The target was Pcc1, a small protein from Asgard archaea, annotated as a transcription factor.

Its sequence: MPIHKKQSGPIISCQANLELDFENSTTAQLVLEALLPESDSIPSDRAIATLSAKGSILSIDITASDLTALRASMNSYLAWASSCQRALELLDASP

The starting antibody Fv: VH: EVQLQQSGPELVQPGASVKISCKTSGYDFTPYYSHWVKQSHGKSLEWIGGIKVKNGKTSYKQSFKDKATLTVDKSSSTAYMELNSLTSEDSAVYYCATDDVLYWGQGTLVTVSA VL: DILLTQSPAILSVSPGERVSFSCRASQSVLDNLHWFQQRINGSPRLLIEYADVRVSGIPSRFSGSGSGTDFTLTINSVESEDIADYYCQQLYRYPLTFGSGTKLEIK

The site joined a helical surface, including Glu38, Thr68, Arg71, Ala72, Asn75, Ser76, Ala79 and Trp80, to the loop from Ile42 to Arg46. All structures and binding changes here were computed, not measured. Numbering is sequential along each chain, and residues without a heavy-chain or light-chain label belong to the target.

The first variant put arginine in place of heavy-chain Lys52 and leucine in place of light-chain Tyr92, and predicted affinity fell. Neither it nor the starting design docked convincingly, so contacts offered no explanation.

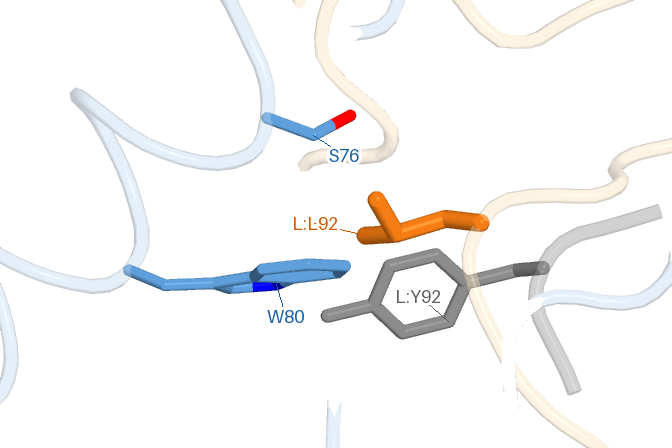
Leucine in place of light-chain Tyr92 near Ser76 and Trp80, with the old side chain gray, the new one orange and target residues blue. The close-ups each come from a single predicted structure, whose polar contacts are dashed; some don't hold up in repeat predictions, and the text doesn't count them.

Tyrosine in place of heavy-chain Asp100, with proline in place of light-chain Leu91, was predicted to bind worse than the start. These replacements in the two CDR3 loops again left the binding mode uncertain.

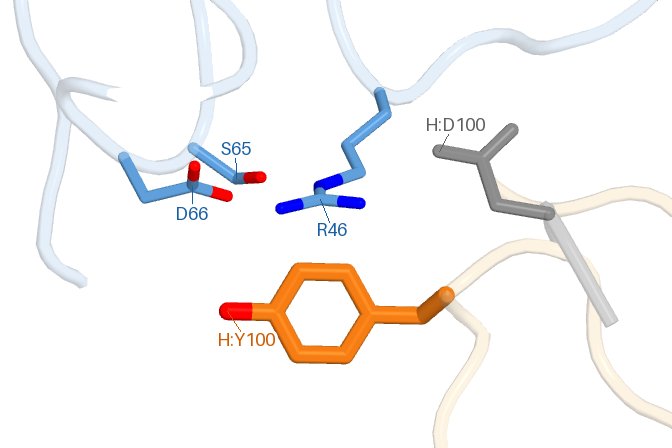
Tyrosine in place of heavy-chain Asp100 near Arg46, Ser65 and Asp66, with the old binder laid onto the new pose.

Glutamate in place of heavy-chain Asp100 gave a predicted gain. The complex now had a well-defined pose, in which the glutamate lay against Ser44 and Arg46, hydrogen-bonding to the serine and forming a salt bridge with the arginine. The charge was unchanged, so the extra methylene probably supplied the reach. This became the best design so far.

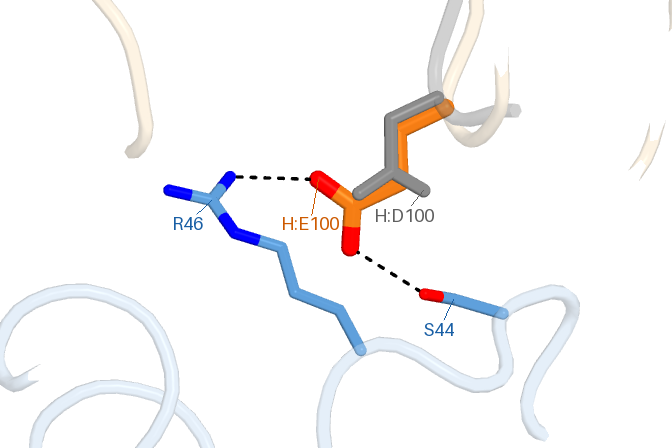
Glutamate in place of heavy-chain Asp100, beside Ser44 and Arg46.

With tyrosine in place of heavy-chain Glu100 and glycine in place of light-chain Asp31, predicted affinity fell sharply. The pose became unreliable. Besides the glutamate's contacts, the variant gave up a CDR-L1 side chain that had rested on Ala72 and hydrogen-bonded to Asn75; either loss could have mattered.

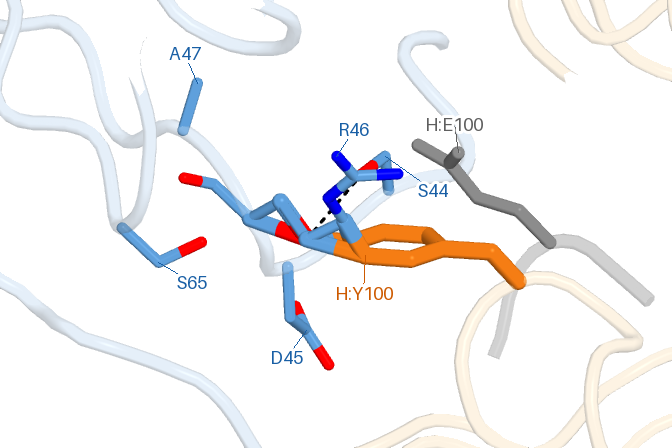
Tyrosine in place of heavy-chain Glu100, with Ser44, Asp45, Arg46, Ala47 and Ser65.

Methionine in place of heavy-chain Thr30 and leucine in place of light-chain Tyr92 produced a large predicted loss. The threonine had no consistent target contact, whereas the tyrosine had packed against Trp80 and hydrogen-bonded to it. With no trustworthy pose left, the two effects could not be separated.

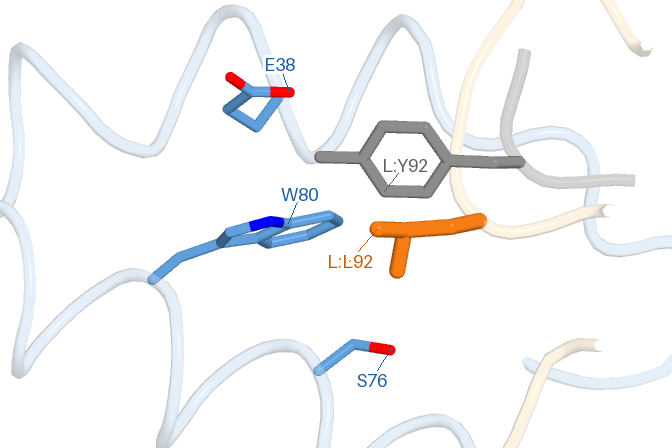
Leucine in place of light-chain Tyr92, with Glu38, Ser76 and Trp80.

Serine in place of light-chain Asn32, together with tryptophan in place of light-chain Tyr50, was predicted to be strongly deleterious. The asparagine had only grazed Ser76, but the tyrosine, in CDR-L2, had covered Thr68 and Ala72 and made a backbone hydrogen bond with Arg71. A bulkier indole may not have fitted there, though the variant docked too uncertainly to tell.

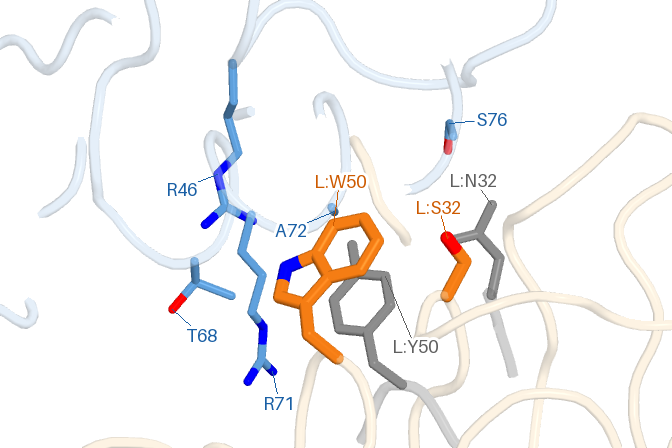
Tryptophan in place of light-chain Tyr50 and serine in place of light-chain Asn32, with Arg46, Thr68, Arg71, Ala72 and Ser76.

Serine in place of heavy-chain Tyr33 was predicted to be neutral. The CDR-H1 ring had leaned on Ser44 and Asp45; the serine instead hydrogen-bonded to Asp45, and the pose shifted, bringing light-chain Leu91 onto Pro43. The exchange seemed about even, and the replacement was not kept.

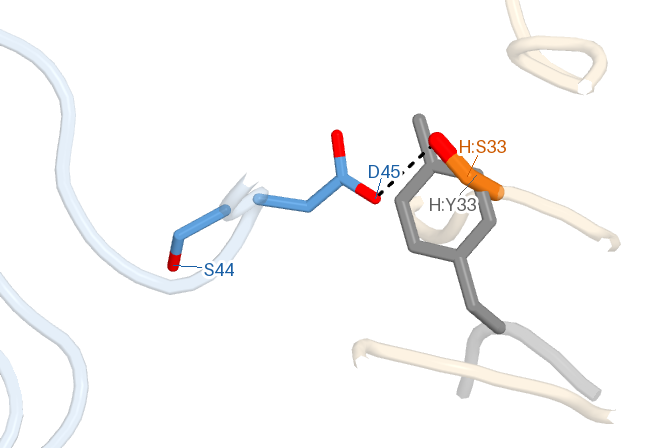
Serine in place of heavy-chain Tyr33, beside Ser44 and Asp45.

A variant with tyrosine in place of heavy-chain Phe29 and glutamate in place of heavy-chain Leu102 was predicted to bind much worse. The phenylalanine had made no lasting target contact and the leucine merely brushed Arg46, so the old contacts did not explain why the defined pose disappeared.

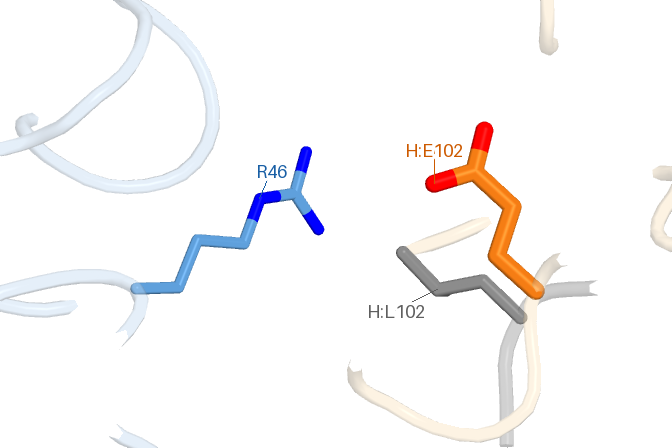
Glutamate in place of heavy-chain Leu102 near Arg46, with the variant laid onto the earlier design's pose.

Alanine in place of heavy-chain Pro31, paired with leucine in place of light-chain Tyr92, brought a steep fall in predicted affinity. Docking again became uncertain. The proline had scarcely reached Asp45 but may have stiffened CDR-H1, and the tyrosine's contacts with Trp80 were removed at the same time.

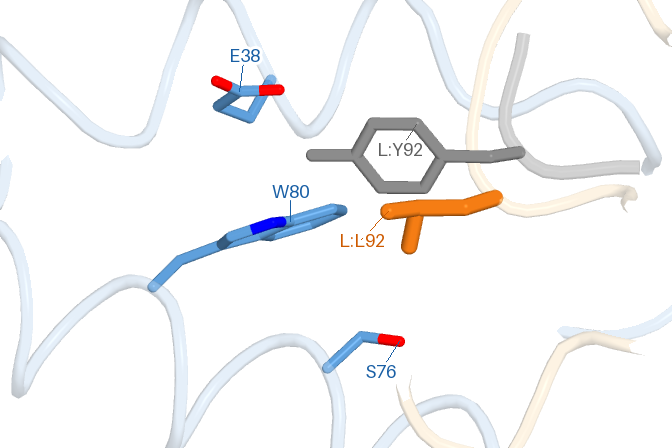
Leucine in place of light-chain Tyr92, shown with Glu38, Ser76 and Trp80.

Serine in place of heavy-chain Tyr33 was then combined with isoleucine in place of light-chain Leu30, and predicted affinity rose. The leucine had packed only on Ser76, while the branched isoleucine spread across Asn75, Ser76 and Ala79. The serine again bonded to Asp45, and in the shifted pose light-chain Leu91 met Pro43 and light-chain Tyr50 hydrogen-bonded to Ser44. Since serine alone had been neutral, the isoleucine's fit on the helix probably made the difference. Both were carried forward.

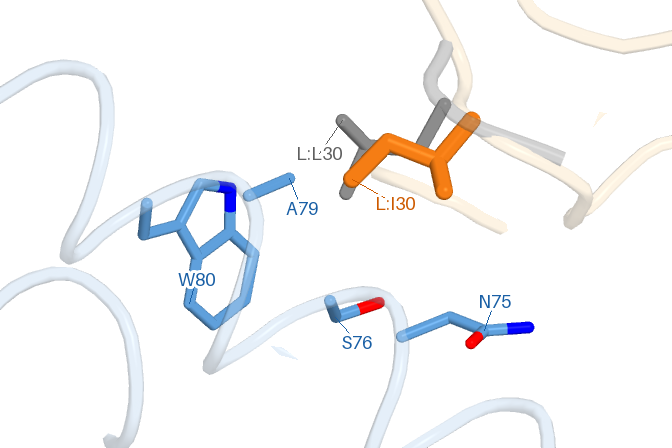
Isoleucine in place of light-chain Leu30, with Asn75, Ser76, Ala79 and Trp80.

Glutamate in place of light-chain Leu91 and phenylalanine in place of light-chain Tyr92 were together predicted to be deleterious. The leucine had packed on Pro43 and Ser44, which the glutamate hardly reached; a carboxylate is a poor partner for a proline ring. The phenylalanine stayed on Trp80 without the hydrogen bond. Heavy-chain Ser33 also lost its backbone bond with Asp45, and light-chain Tyr50 its bond to Ser44.

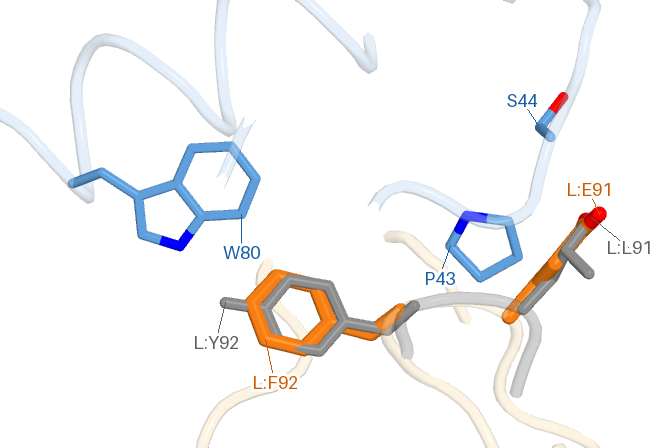
Glutamate in place of light-chain Leu91 and phenylalanine in place of light-chain Tyr92, with Pro43, Ser44 and Trp80.

Leucine in place of both light-chain Asp31 and light-chain Val55 was predicted to be beneficial. The aspartate had been salt-bridged to Arg71 and hydrogen-bonded to Asn75; its successor packed on both, and on Ala72, perhaps burying that patch at a lower desolvation cost. The valine had grazed Ile3, while the longer leucine settled on His4. Elsewhere, heavy-chain Lys52 bonded to the Pro43 backbone, heavy-chain Leu102 met Lys5 and light-chain Asn32 bonded to Ser76, although heavy-chain Glu100 lost its salt bridge. With both replacements, this became the best design so far.

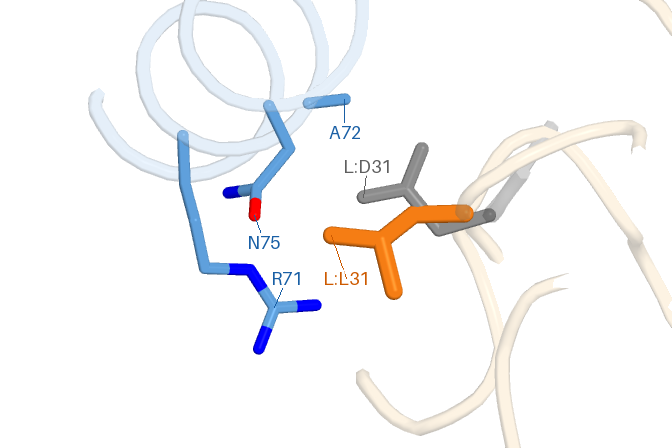
Leucine in place of light-chain Asp31, with Arg71, Ala72 and Asn75.

Aspartate in place of heavy-chain Tyr27 left predicted affinity about level. Neither CDR-H1 side chain engaged the target consistently. The pose moved, adding a hydrogen bond from light-chain Arg93 to Ser41 while parting heavy-chain Leu102 from Lys5 and breaking the bond from light-chain Tyr50 to Ser44. The tyrosine at position 27 stayed.

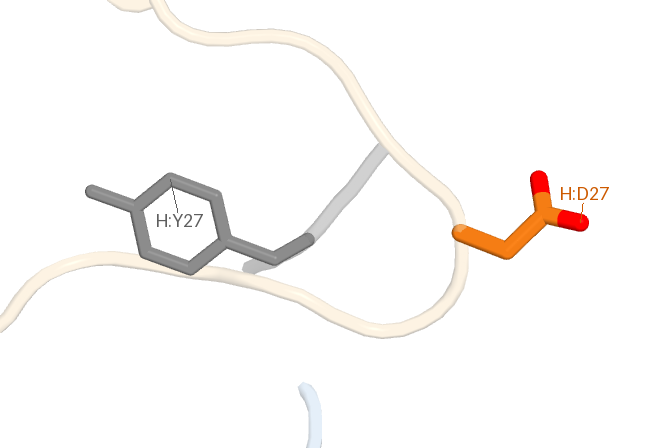
Aspartate in place of heavy-chain Tyr27, with the old binder laid onto the new pose and no target residue close enough to draw.

Asparagine in place of heavy-chain Ser33 and methionine in place of light-chain Ile30 led to a predicted loss. The serine by then only skimmed Asp45, and the asparagine bonded to the Pro43 backbone as heavy-chain Lys52 let go of it. The methionine kept the isoleucine's contacts with Ala79 and Trp80 but left Asn75 and Ser76, suggesting that a compact side chain suited the helix better. Light-chain Arg93 gained a bond to Ser41, but light-chain Asn32 and Tyr50 lost theirs to Ser76 and Ser44.

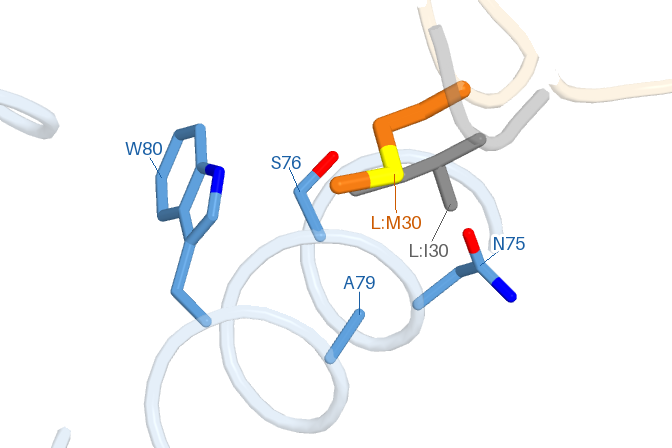
Methionine in place of light-chain Ile30, with Asn75, Ser76, Ala79 and Trp80.

Serine in place of light-chain Asp52 caused a large drop in predicted affinity. This CDR-L2 aspartate had formed a salt bridge with Arg71, which the short, neutral serine barely reached. Heavy-chain Lys52 also lost its bond to Pro43, and heavy-chain Leu102 came off His4 and Lys5. Heavy-chain Glu100 recovered its bridge to Arg46 without making up the deficit, so the pairing with Arg71 appeared the more important.

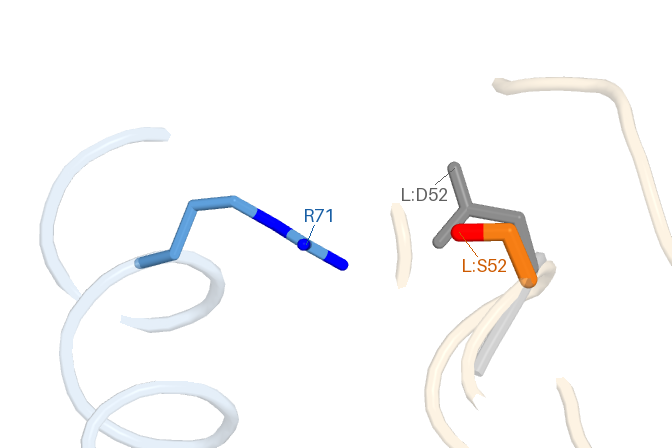
Serine in place of light-chain Asp52, beside Arg71.

Tyrosine in place of heavy-chain Asp99, with leucine in place of light-chain Tyr92, was predicted to bind better. The leucine packed on Trp80 without the old hydrogen bond. The CDR-H3 aspartate had just touched Lys6, and the new tyrosine held no stable target contact, but heavy-chain Tyr32 came onto Arg46 while heavy-chain Leu102 left Lys5, hinting at an indirect effect. Both replacements were kept. The same leucine had appeared in three variants with predicted losses, so those could have reflected its partners or the earlier background.

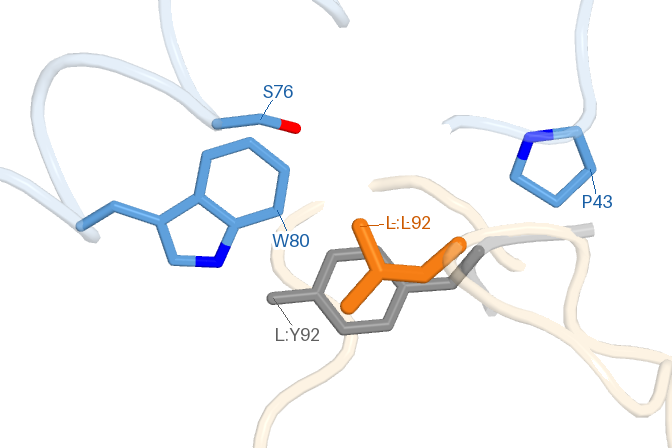
Leucine in place of light-chain Tyr92, with Pro43, Ser76 and Trp80.

Isoleucine in place of light-chain Leu92 made no appreciable difference to predicted affinity. Both isomers packed on Trp80, which seemed indifferent to their branching, and the leucine remained.

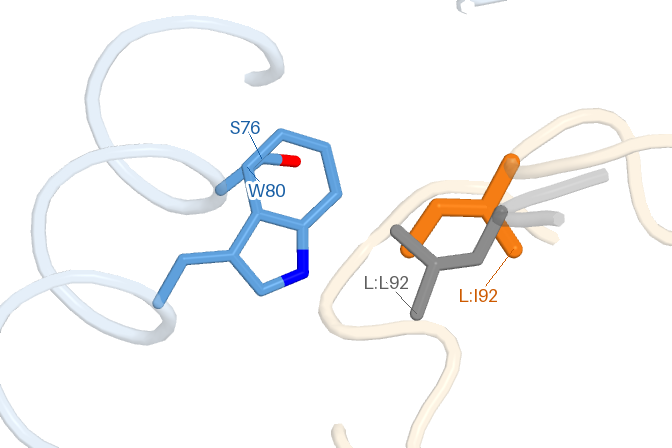
Isoleucine in place of light-chain Leu92, with Ser76 and Trp80.

The best design overall carried heavy-chain Ser33, Tyr99 and Glu100 and light-chain Ile30, Leu31, Leu55 and Leu92. It had a confidently modelled interface and was predicted to bind far better than the start.

Its sequence: VH: EVQLQQSGPELVQPGASVKISCKTSGYDFTPYSSHWVKQSHGKSLEWIGGIKVKNGKTSYKQSFKDKATLTVDKSSSTAYMELNSLTSEDSAVYYCATYEVLYWGQGTLVTVSA VL: DILLTQSPAILSVSPGERVSFSCRASQSVILNLHWFQQRINGSPRLLIEYADVRLSGIPSRFSGSGSGTDFTLTINSVESEDIADYYCQQLLRYPLTFGSGTKLEIK

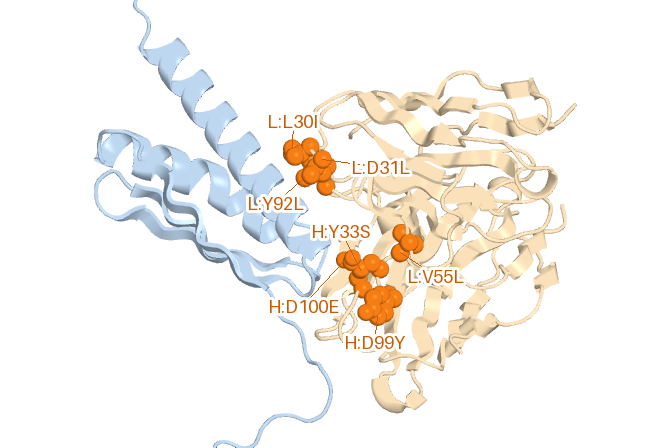
The whole final complex, with the target pale blue, the binder pale orange and side chains that differ from the start as orange spheres.

On the helix, the predictions favored compact hydrophobic side chains: light-chain Ile30 across Asn75 to Trp80, light-chain Leu31 over Arg71, Ala72 and Asn75, and leucine or isoleucine at light-chain 92 against Trp80, where a hydrogen bond was dispensable. Beside them, they favored an acid at light-chain 52 for Arg71, and light-chain Tyr50 lying on Thr68 and Ala72.

On the target's loop, they favored glutamate at heavy-chain 100, long enough to bond to Ser44 and the Asp45 backbone even without a salt bridge, and nonpolar cover for Pro43 from light-chain Leu91, Tyr94 and Leu96. Salt bridges from heavy-chain Lys52 to Asp45, light-chain Glu49 to Arg46 and light-chain Arg93 to Glu38 completed the modelled interface.

The clearest thing to avoid was removing the charge at light-chain 52. Tyrosine at heavy-chain 100, and tryptophan at 50, glutamate at 91, glycine at 31 or methionine at 30 in the light chain, also accompanied predicted losses, though each was tried only alongside another replacement.